# Mutating a minibinder against sirohydrochlorin cobaltochelatase

The target was sirohydrochlorin cobaltochelatase from *Brachymonas denitrificans*.

Target sequence: MTEMDGALLVAHGSRDPAWSQPFEAVAQLLKAGRPGLAVELGFVEIQEPKCLAAGDALARQGCRHVLVIPMFLGAGHHVRVDMAKLLEQLSANWRGVEWRLAPAIGEMPAFHQAVAGVLNEALRTRLDV

Starting binder: MEEIRIRLPNTQLGQLLANLLIQLIAGGDVEYDNPPDEEADYIELVFIKKDGKWKARKKFVKN

This is the structural model for those sequences.
């Protein structure tokens, strides 16, 4: 069983200067829970660093087994094509690194439970009508 | 004119979910109705379709 030593979080970019903050919060939680894990955040467009550069940074840090995690609610055709191209480029650039694609976070049962938790809290504070 | 309005709690997960929705609906194109406020209770998102594209507006709400 091979343990992952790197995580690449992939999000869509924005011109919003605060855009990365919630994604960076997830990255920090991952690092706190797994101190030996390298974590980088990359953006598909608009914002830096781009996904390829973030993946390169993980490889330069010595990662050998990287999980690529699309930070999207769903993995439609567009997302799947973009991620396949990214993995193809990273694999070509870094032959000694295994790049594995995770499901988009919106497809994970644990994410569904987290969202329900947020909604339950909102319902508890508003159900006085 | 088409409009979608959503309120989320101003928690770390609520902030993440807000950005995931803005990605899905508006491609990351968002404008703020007021400055970010860590003390706000809610994040309100309004998605408006204009000229064939969705735009997002974001507001911090305290009740």
């Amino acid at each position: 069983m091979t343990e992952m030593d790197g995580a690449l979080l992939v999000a869509h970019g924005s011109r919003d200067p605060a855009w990365s903050q919630p994604f960076e919060a997830v990255a920090q939680l991952l690092k706190a829970g797994r101190p030996g894990l390298a974590v980088e955040l990359g953006f598909v467009e608009i914002q830096e660093p781009k996904c390829l550069a973030a993946g390169d940074a993980l490889a330069r840090q010595g990662c050998r087994h990287v999980l690529v995690i699309p930070m999207f609610l769903g993995a439609g055709h567009h997302v799947r094509v973009d991620m396949a191209k990214l993995l193809e480029q990273l694999s070509a650039n870094w032959r000694g690194v295994e790049w594995r694609l995770a499901p988009a976070i919106g497809e994970m049962p644990a994410f569904h439970q987290a969202v329900a938790g947020v909604l339950n809290e909102a319902l508890r504070t508003r159900l006085d009508v | 004119m088409e409009e979608i309005r959503i309120r989320l709690p101003n928690t770390q997960l609520g902030q993440l979910l807000a950005n995931l929705l803005i990605q899905l609906i508006a491609g990351g194109d968002v404008e703020y109705d007021n400055p970010p406020d860590e003390e706000a209770d809610y994040i309100e998102l309004v998605f408006i379709k204009k000229d064939g594209k969705w735009k997002a507006r974001k507001k911090f709400v305290k009740n």

All structures and binding effects described here were predicted by a model, and none was measured in an experiment.

## The binder's helix and the loop after it

The first variant, Gly14His/Gln23Met, changed the binder's helix. Gly14 had no lasting target contact, while Gln23 hydrogen-bonded to the backbone of target His12 and Met71 and lay against His12, Trp19 and Phe72. The variant ranked far worse than the start and could not be placed reliably. Methionine cannot reproduce an amide's hydrogen bonds, though the bulk added at position 14 may also have mattered.

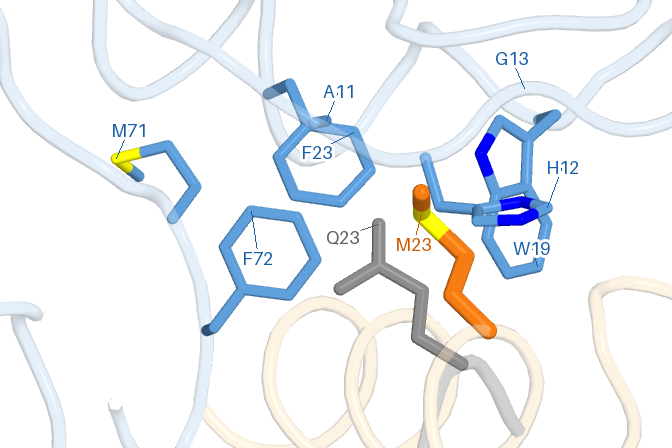
Gln23Met laid onto the earlier pose near target His12, Trp19 and Met71, with the old side chain gray, the new one orange and target residues blue. In every panel, a dashed line is a polar contact in that particular model; some don't hold up in repeat predictions, and the text doesn't count them.

Leu20Ala/Gly27Ser/Tyr32Phe spanned the helix, the following loop and the second strand. Leu20 rested on target Phe23, Leu73 and Phe111, Gly27 grazed His12 and Gly13, and Tyr32 hydrogen-bonded to Asp16. Predicted affinity was far lower than for the start, and no dependable pose emerged. Losing hydrophobic bulk and a hydrogen-bonding hydroxyl could both have contributed.

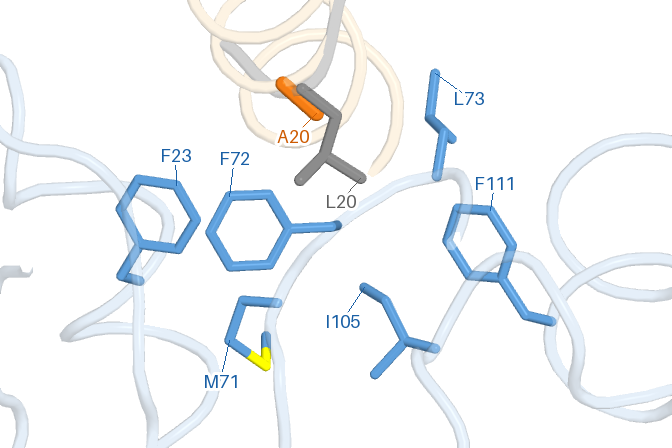
Leu20Ala laid onto the earlier pose, beside target Phe23, Leu73 and Phe111.

Gly28Ala altered a loop residue whose backbone hydrogen-bonded to target Ser14. The modelled interface improved, making this the current lead. Ala28 kept that bond and added contacts with target His12 and Trp19. Its methyl group probably filled a small space beside the rings, and may also have stiffened the loop.

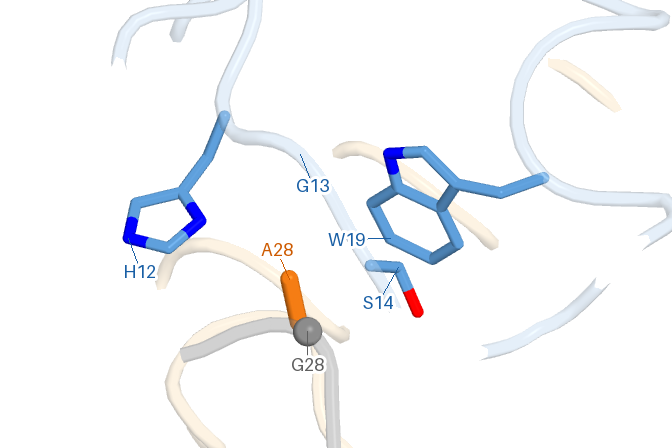
Gly28Ala with target His12, Ser14 and Trp19.

Arg7Met/Asn19Gln/Gln23Glu came next. On the first strand, Arg7 only brushed target Arg126. In the helix, Asn19 hydrogen-bonded to the backbone of target Trp19 and touched Phe23, while Gln23 held the backbone of His12 and Met71. The combination was computed to be strongly unfavorable, with no trustworthy pose. A longer amide at 19 may have overshot its partner, and glutamate at 23 would bring a charge among aromatic rings while removing a hydrogen-bond donor.

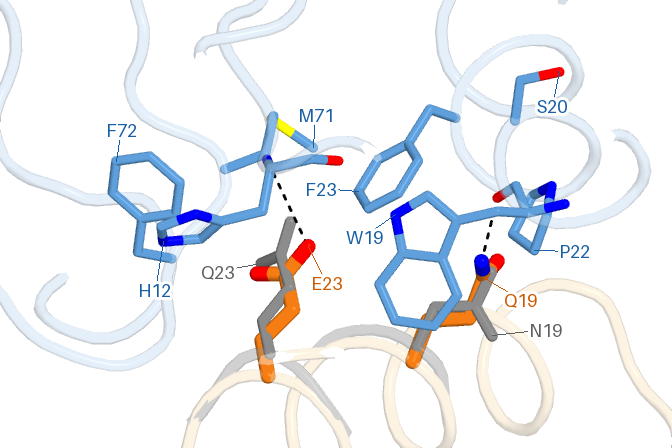
Gln23Glu and Asn19Gln near target His12, Trp19, Phe23 and Met71.

## The helix along target Val118 and Leu73

Leu13Ala/Asn63Arg shortened a helix residue that leaned on target Ala114 and Val118, and replaced the binder's C-terminal residue, which had no regular partner. It ranked far below the current lead. Ala13 scarcely reached Val118, and Arg63 made no lasting contact. Those changes alone did not establish why the drop was so large.

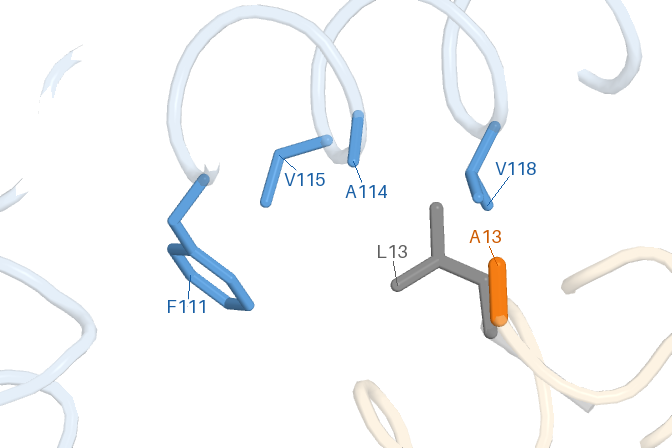
Leu13Ala beside target Ala114 and Val118.

Leu13Ala/Leu24Glu paired the same truncation with a mutation farther along the helix, where Leu24 touched target Leu73. Predicted affinity was higher, and both mutations joined Ala28 in the current lead. Ala13 again just skimmed Val118, Glu24 still lay against Leu73, and binder Tyr42 gained a contact with target Leu127. Glutamate may have packed through its methylene groups while leaving its charge in water. Leu13 was evidently dispensable here, though the contacts did not explain the gulf between the two Ala13 variants.

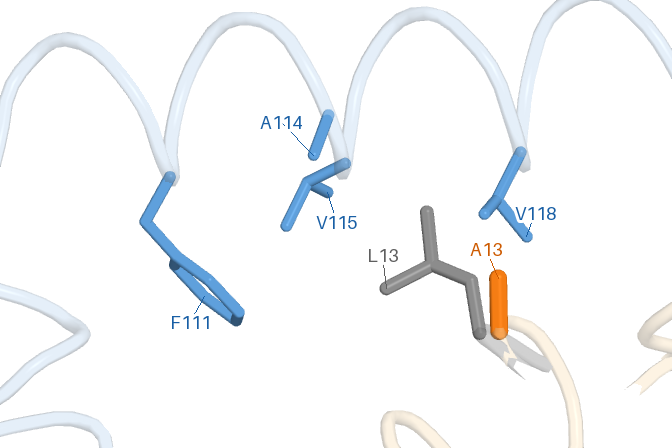
Leu13Ala with target Phe111, Ala114, Val115 and Val118.

Leu17Tyr/Gln23Tyr put rings at two helix positions. Leu17 touched target Val115, and Gln23 bonded to the backbone of His12 and Met71. By the model, this variant was less likely to bind than the current lead. Tyr17 reached Leu73 as well as Val115, and Tyr23 kept the aromatic neighbors but lost the hydrogen bonds. Other contacts shifted, including the loss of binder Tyr42's with Leu127. Packing at 23 probably could not replace the polar bonds.

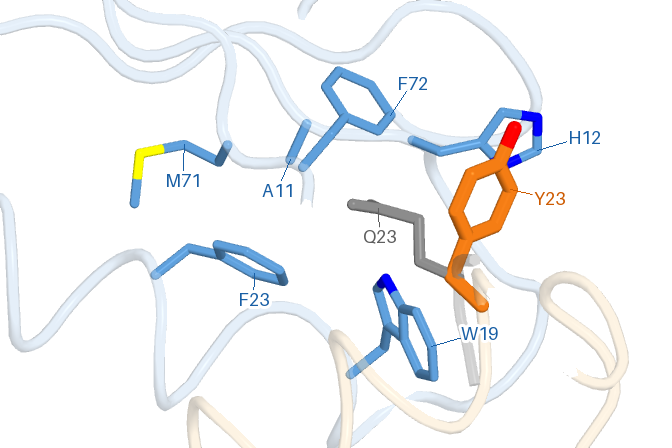
Gln23Tyr among target His12, Trp19, Met71 and Phe72.

## The first strand and the early helix

In Pro9Ala/Leu16Phe, the strand's proline had rested on target Val118 and Glu121, and the helix's leucine on Pro22, Phe23 and Val26. The modelled interface deteriorated sharply. Phe16 kept those neighbors and added Met71, but Ala9 fell out of contact, binder Leu20 lost Phe111, and binder Tyr42 lost Leu127. Removing the proline may have loosened this edge, or the larger ring may have displaced the helix.

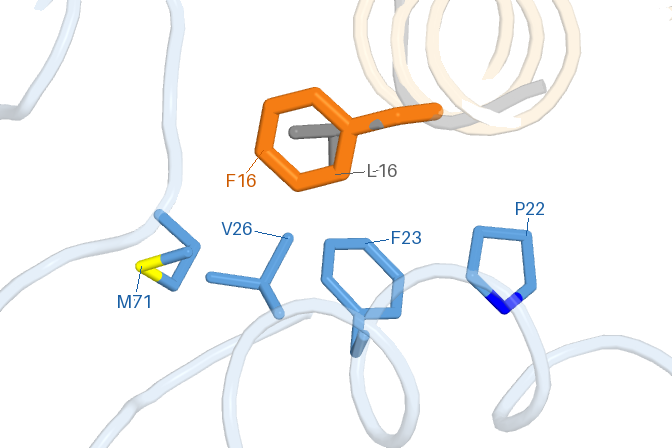
Leu16Phe with target Pro22, Phe23, Val26 and Met71.

Arg7Asn/Pro9Glu stayed within the first strand, replacing the same proline and an arginine that lightly touched target Leu127. Predicted affinity fell far below the current lead's. Neither new residue held on to the target, and binder Tyr42 again left Leu127. Glutamate was plausibly a poor substitute beside hydrophobic Val118 and acidic Glu121, although its effect was not isolated.

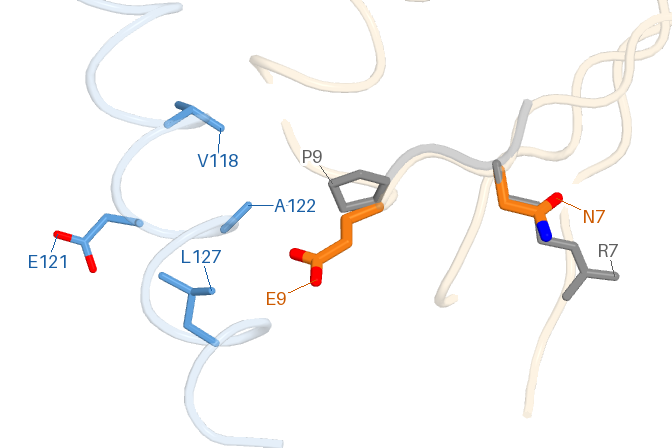
Pro9Glu and Arg7Asn near target Val118, Glu121 and Leu127.

Gln15Phe/Leu16Phe/Leu17Phe changed consecutive helix residues. Gln15 touched target Pro22, Leu16 touched Pro22, Phe23 and Val26, and Leu17 touched Val115. The variant ranked far worse, and its placement was uncertain. Three adjacent rings may have been too bulky for the helix to seat.

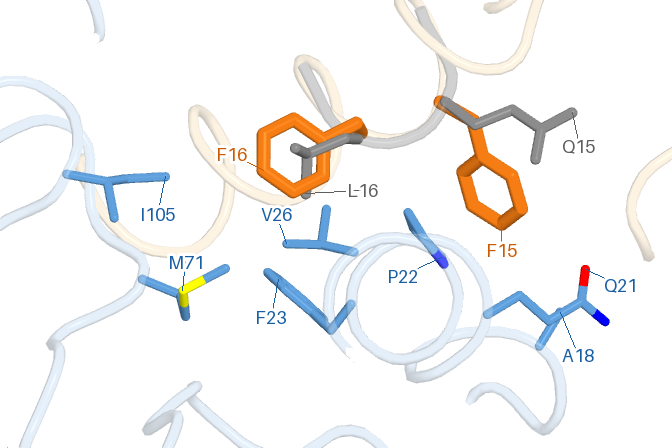
Leu16Phe and Gln15Phe beside target Pro22, Phe23 and Val26.

Gly14Ala/Lys58Leu/Asn63Arg replaced a helix glycine that grazed target Val118, plus fourth-strand and C-terminal residues with no persistent contacts. It was computed to be favorable, and all three mutations entered the current lead. Ala14 settled against Val118, Leu58 stayed out of contact, and Arg63 brushed target Thr125. Binder Pro9, Asn19 and Leu20 gained target Ala122, Pro22 and Phe72, respectively, while target Asp16 lost its contact with Val30 and its hydrogen bond to Tyr32. Alanine's snug fit and helix preference offered a plausible explanation, but the credit could not be assigned to one mutation.

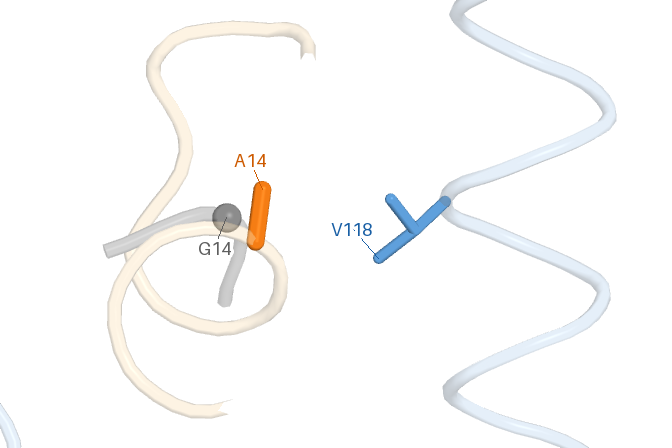
Gly14Ala beside target Val118.

Ala14His then changed only that alanine against target Val118. Predicted affinity was much lower. His14 made no stable contact, and binder Pro9 lost target Val118, Glu121 and Ala122. The ring probably did not fit where a methyl group had, pushing the neighboring strand off the target.

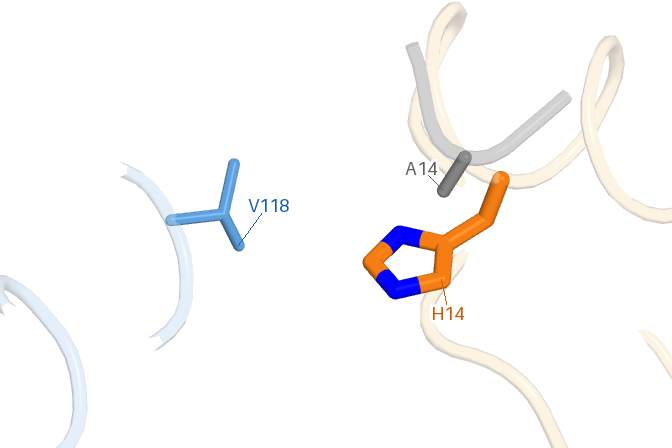
Ala14His beside target Val118.

## Around target Trp19 and His12

Ile6Val/Asn19Leu replaced a first-strand residue without regular target contacts and the helix asparagine bonded to target Trp19's backbone. It ranked far worse than the current lead. Leu19 still touched Trp19, Pro22 and Phe23 but made no hydrogen bond. Binder Tyr32 also lost a bond to Trp19's backbone, and binder Leu16 lost Val26. Similar size was apparently not enough at 19, although Val6 may have contributed.

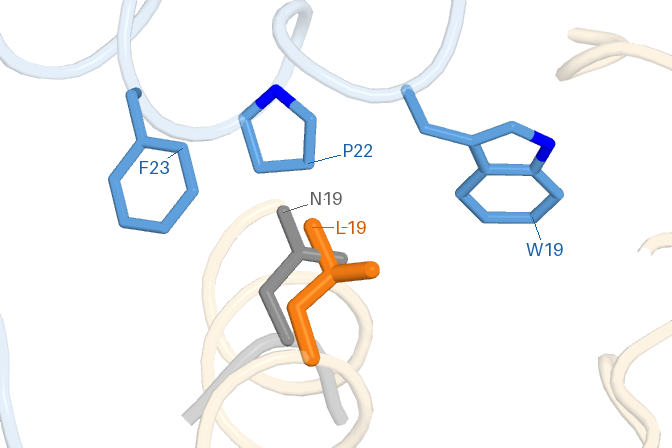
Asn19Leu with target Trp19, Pro22 and Phe23.

Gln23Met/Ala28Gly/Tyr32Phe altered three binder residues surrounding target Trp19. Gln23 bonded to the backbone of His12 and Met71, Ala28 lay against His12 and Trp19, and Tyr32 bonded to Trp19's backbone while touching Asp16 and Ala18. The model made this variant far less likely to bind and found no convincing pose. Each mutation removed an interacting group (an amide, a methyl or a hydroxyl), so the losses may have compounded.

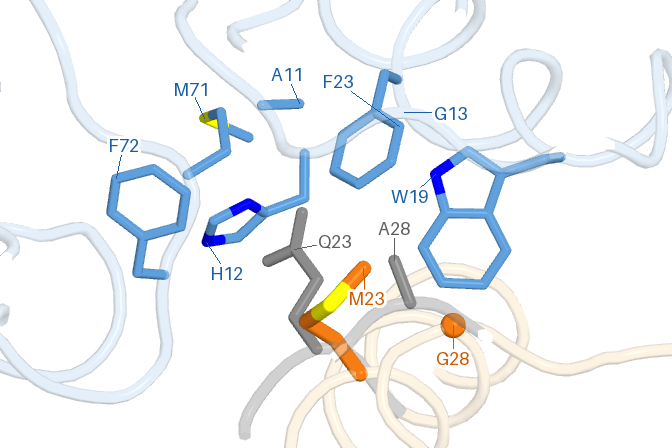
Gln23Met and Ala28Gly near target His12, Trp19 and Met71.

Ala14Arg/Gln23Asn/Glu24Asp enlarged the helix residue facing target Val118 and shortened those reaching the His12 and Met71 backbone and Leu73. The result was computed to be highly unfavorable, with no reliable placement. Arginine may have crowded Val118, while asparagine and aspartate may have kept suitable chemistry but lacked the reach.

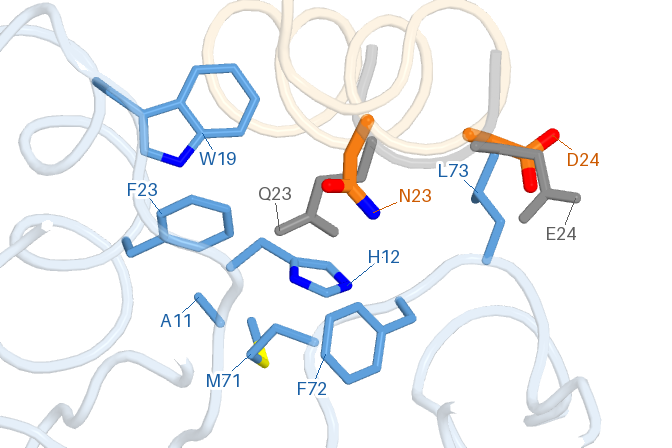
Gln23Asn and Glu24Asp near target His12, Met71 and Leu73.

In Ala14Met/Ile22Ala/Tyr32His, the helix's Ala14 and Ile22 had touched target Val118 and Trp19, respectively, and the second strand's Tyr32 had lain along Asp16, Ala18 and Trp19. This variant ranked far below the current lead and could not be positioned with confidence. Crowding at 14 and thinner coverage of Trp19 were both plausible causes.

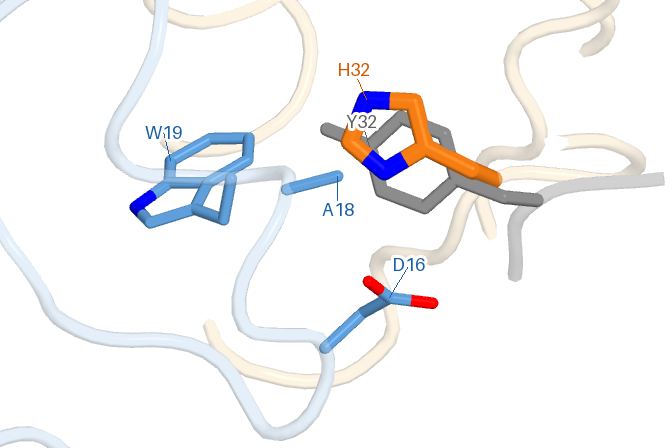
Tyr32His laid onto the earlier pose, beside target Asp16, Ala18 and Trp19.

## The whole interface

The best design carried Leu13Ala/Gly14Ala/Leu24Glu/Gly28Ala/Lys58Leu/Asn63Arg. It ranked far better than the start, with a confidently predicted interface.

Final binder: MEEIRIRLPNTQAAQLLANLLIQEIAGADVEYDNPPDEEADYIELVFIKKDGKWKARLKFVKR

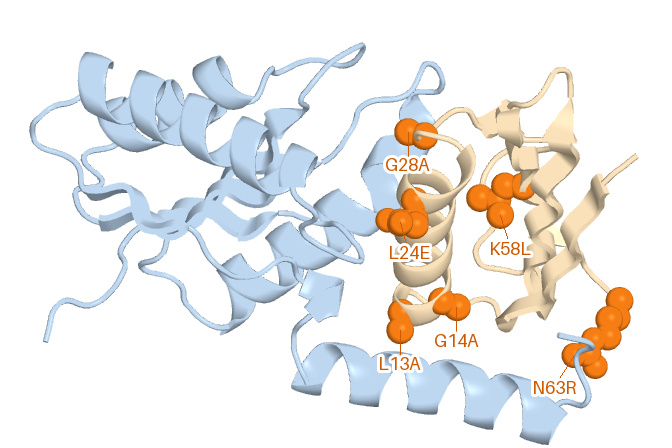
The final complex, with the target pale blue, the binder pale orange and side chains that differ from the start as orange spheres.

The predictions favored a binder that hydrogen-bonded to the target's backbone, through Gln23 to His12 and Met71, Asn19 and Tyr32 to Trp19, and Ala28's main chain to Ser14. Around those bonds, aliphatic side chains covered hydrophobic surface: binder Leu16 on Pro22, Phe23 and Val26, Leu17 on Val115, Leu20 on Met71 through Leu73 and Phe111, and Ile22 on Trp19. At the edge, binder Pro9 rested against Val118 and its neighbors, and Arg7 formed a salt bridge with target Asp128.

The model preferred small side chains in tight places, most clearly alanine over glycine at binder position 28 and alanine over histidine at 14. It accepted alanine at 13 together with glutamate at 24. It disfavored bulk at 14, a run of aromatic rings at 15 to 17, and every variant that replaced Pro9, Asn19, Gln23 or Tyr32, although those four were only ever changed alongside other residues.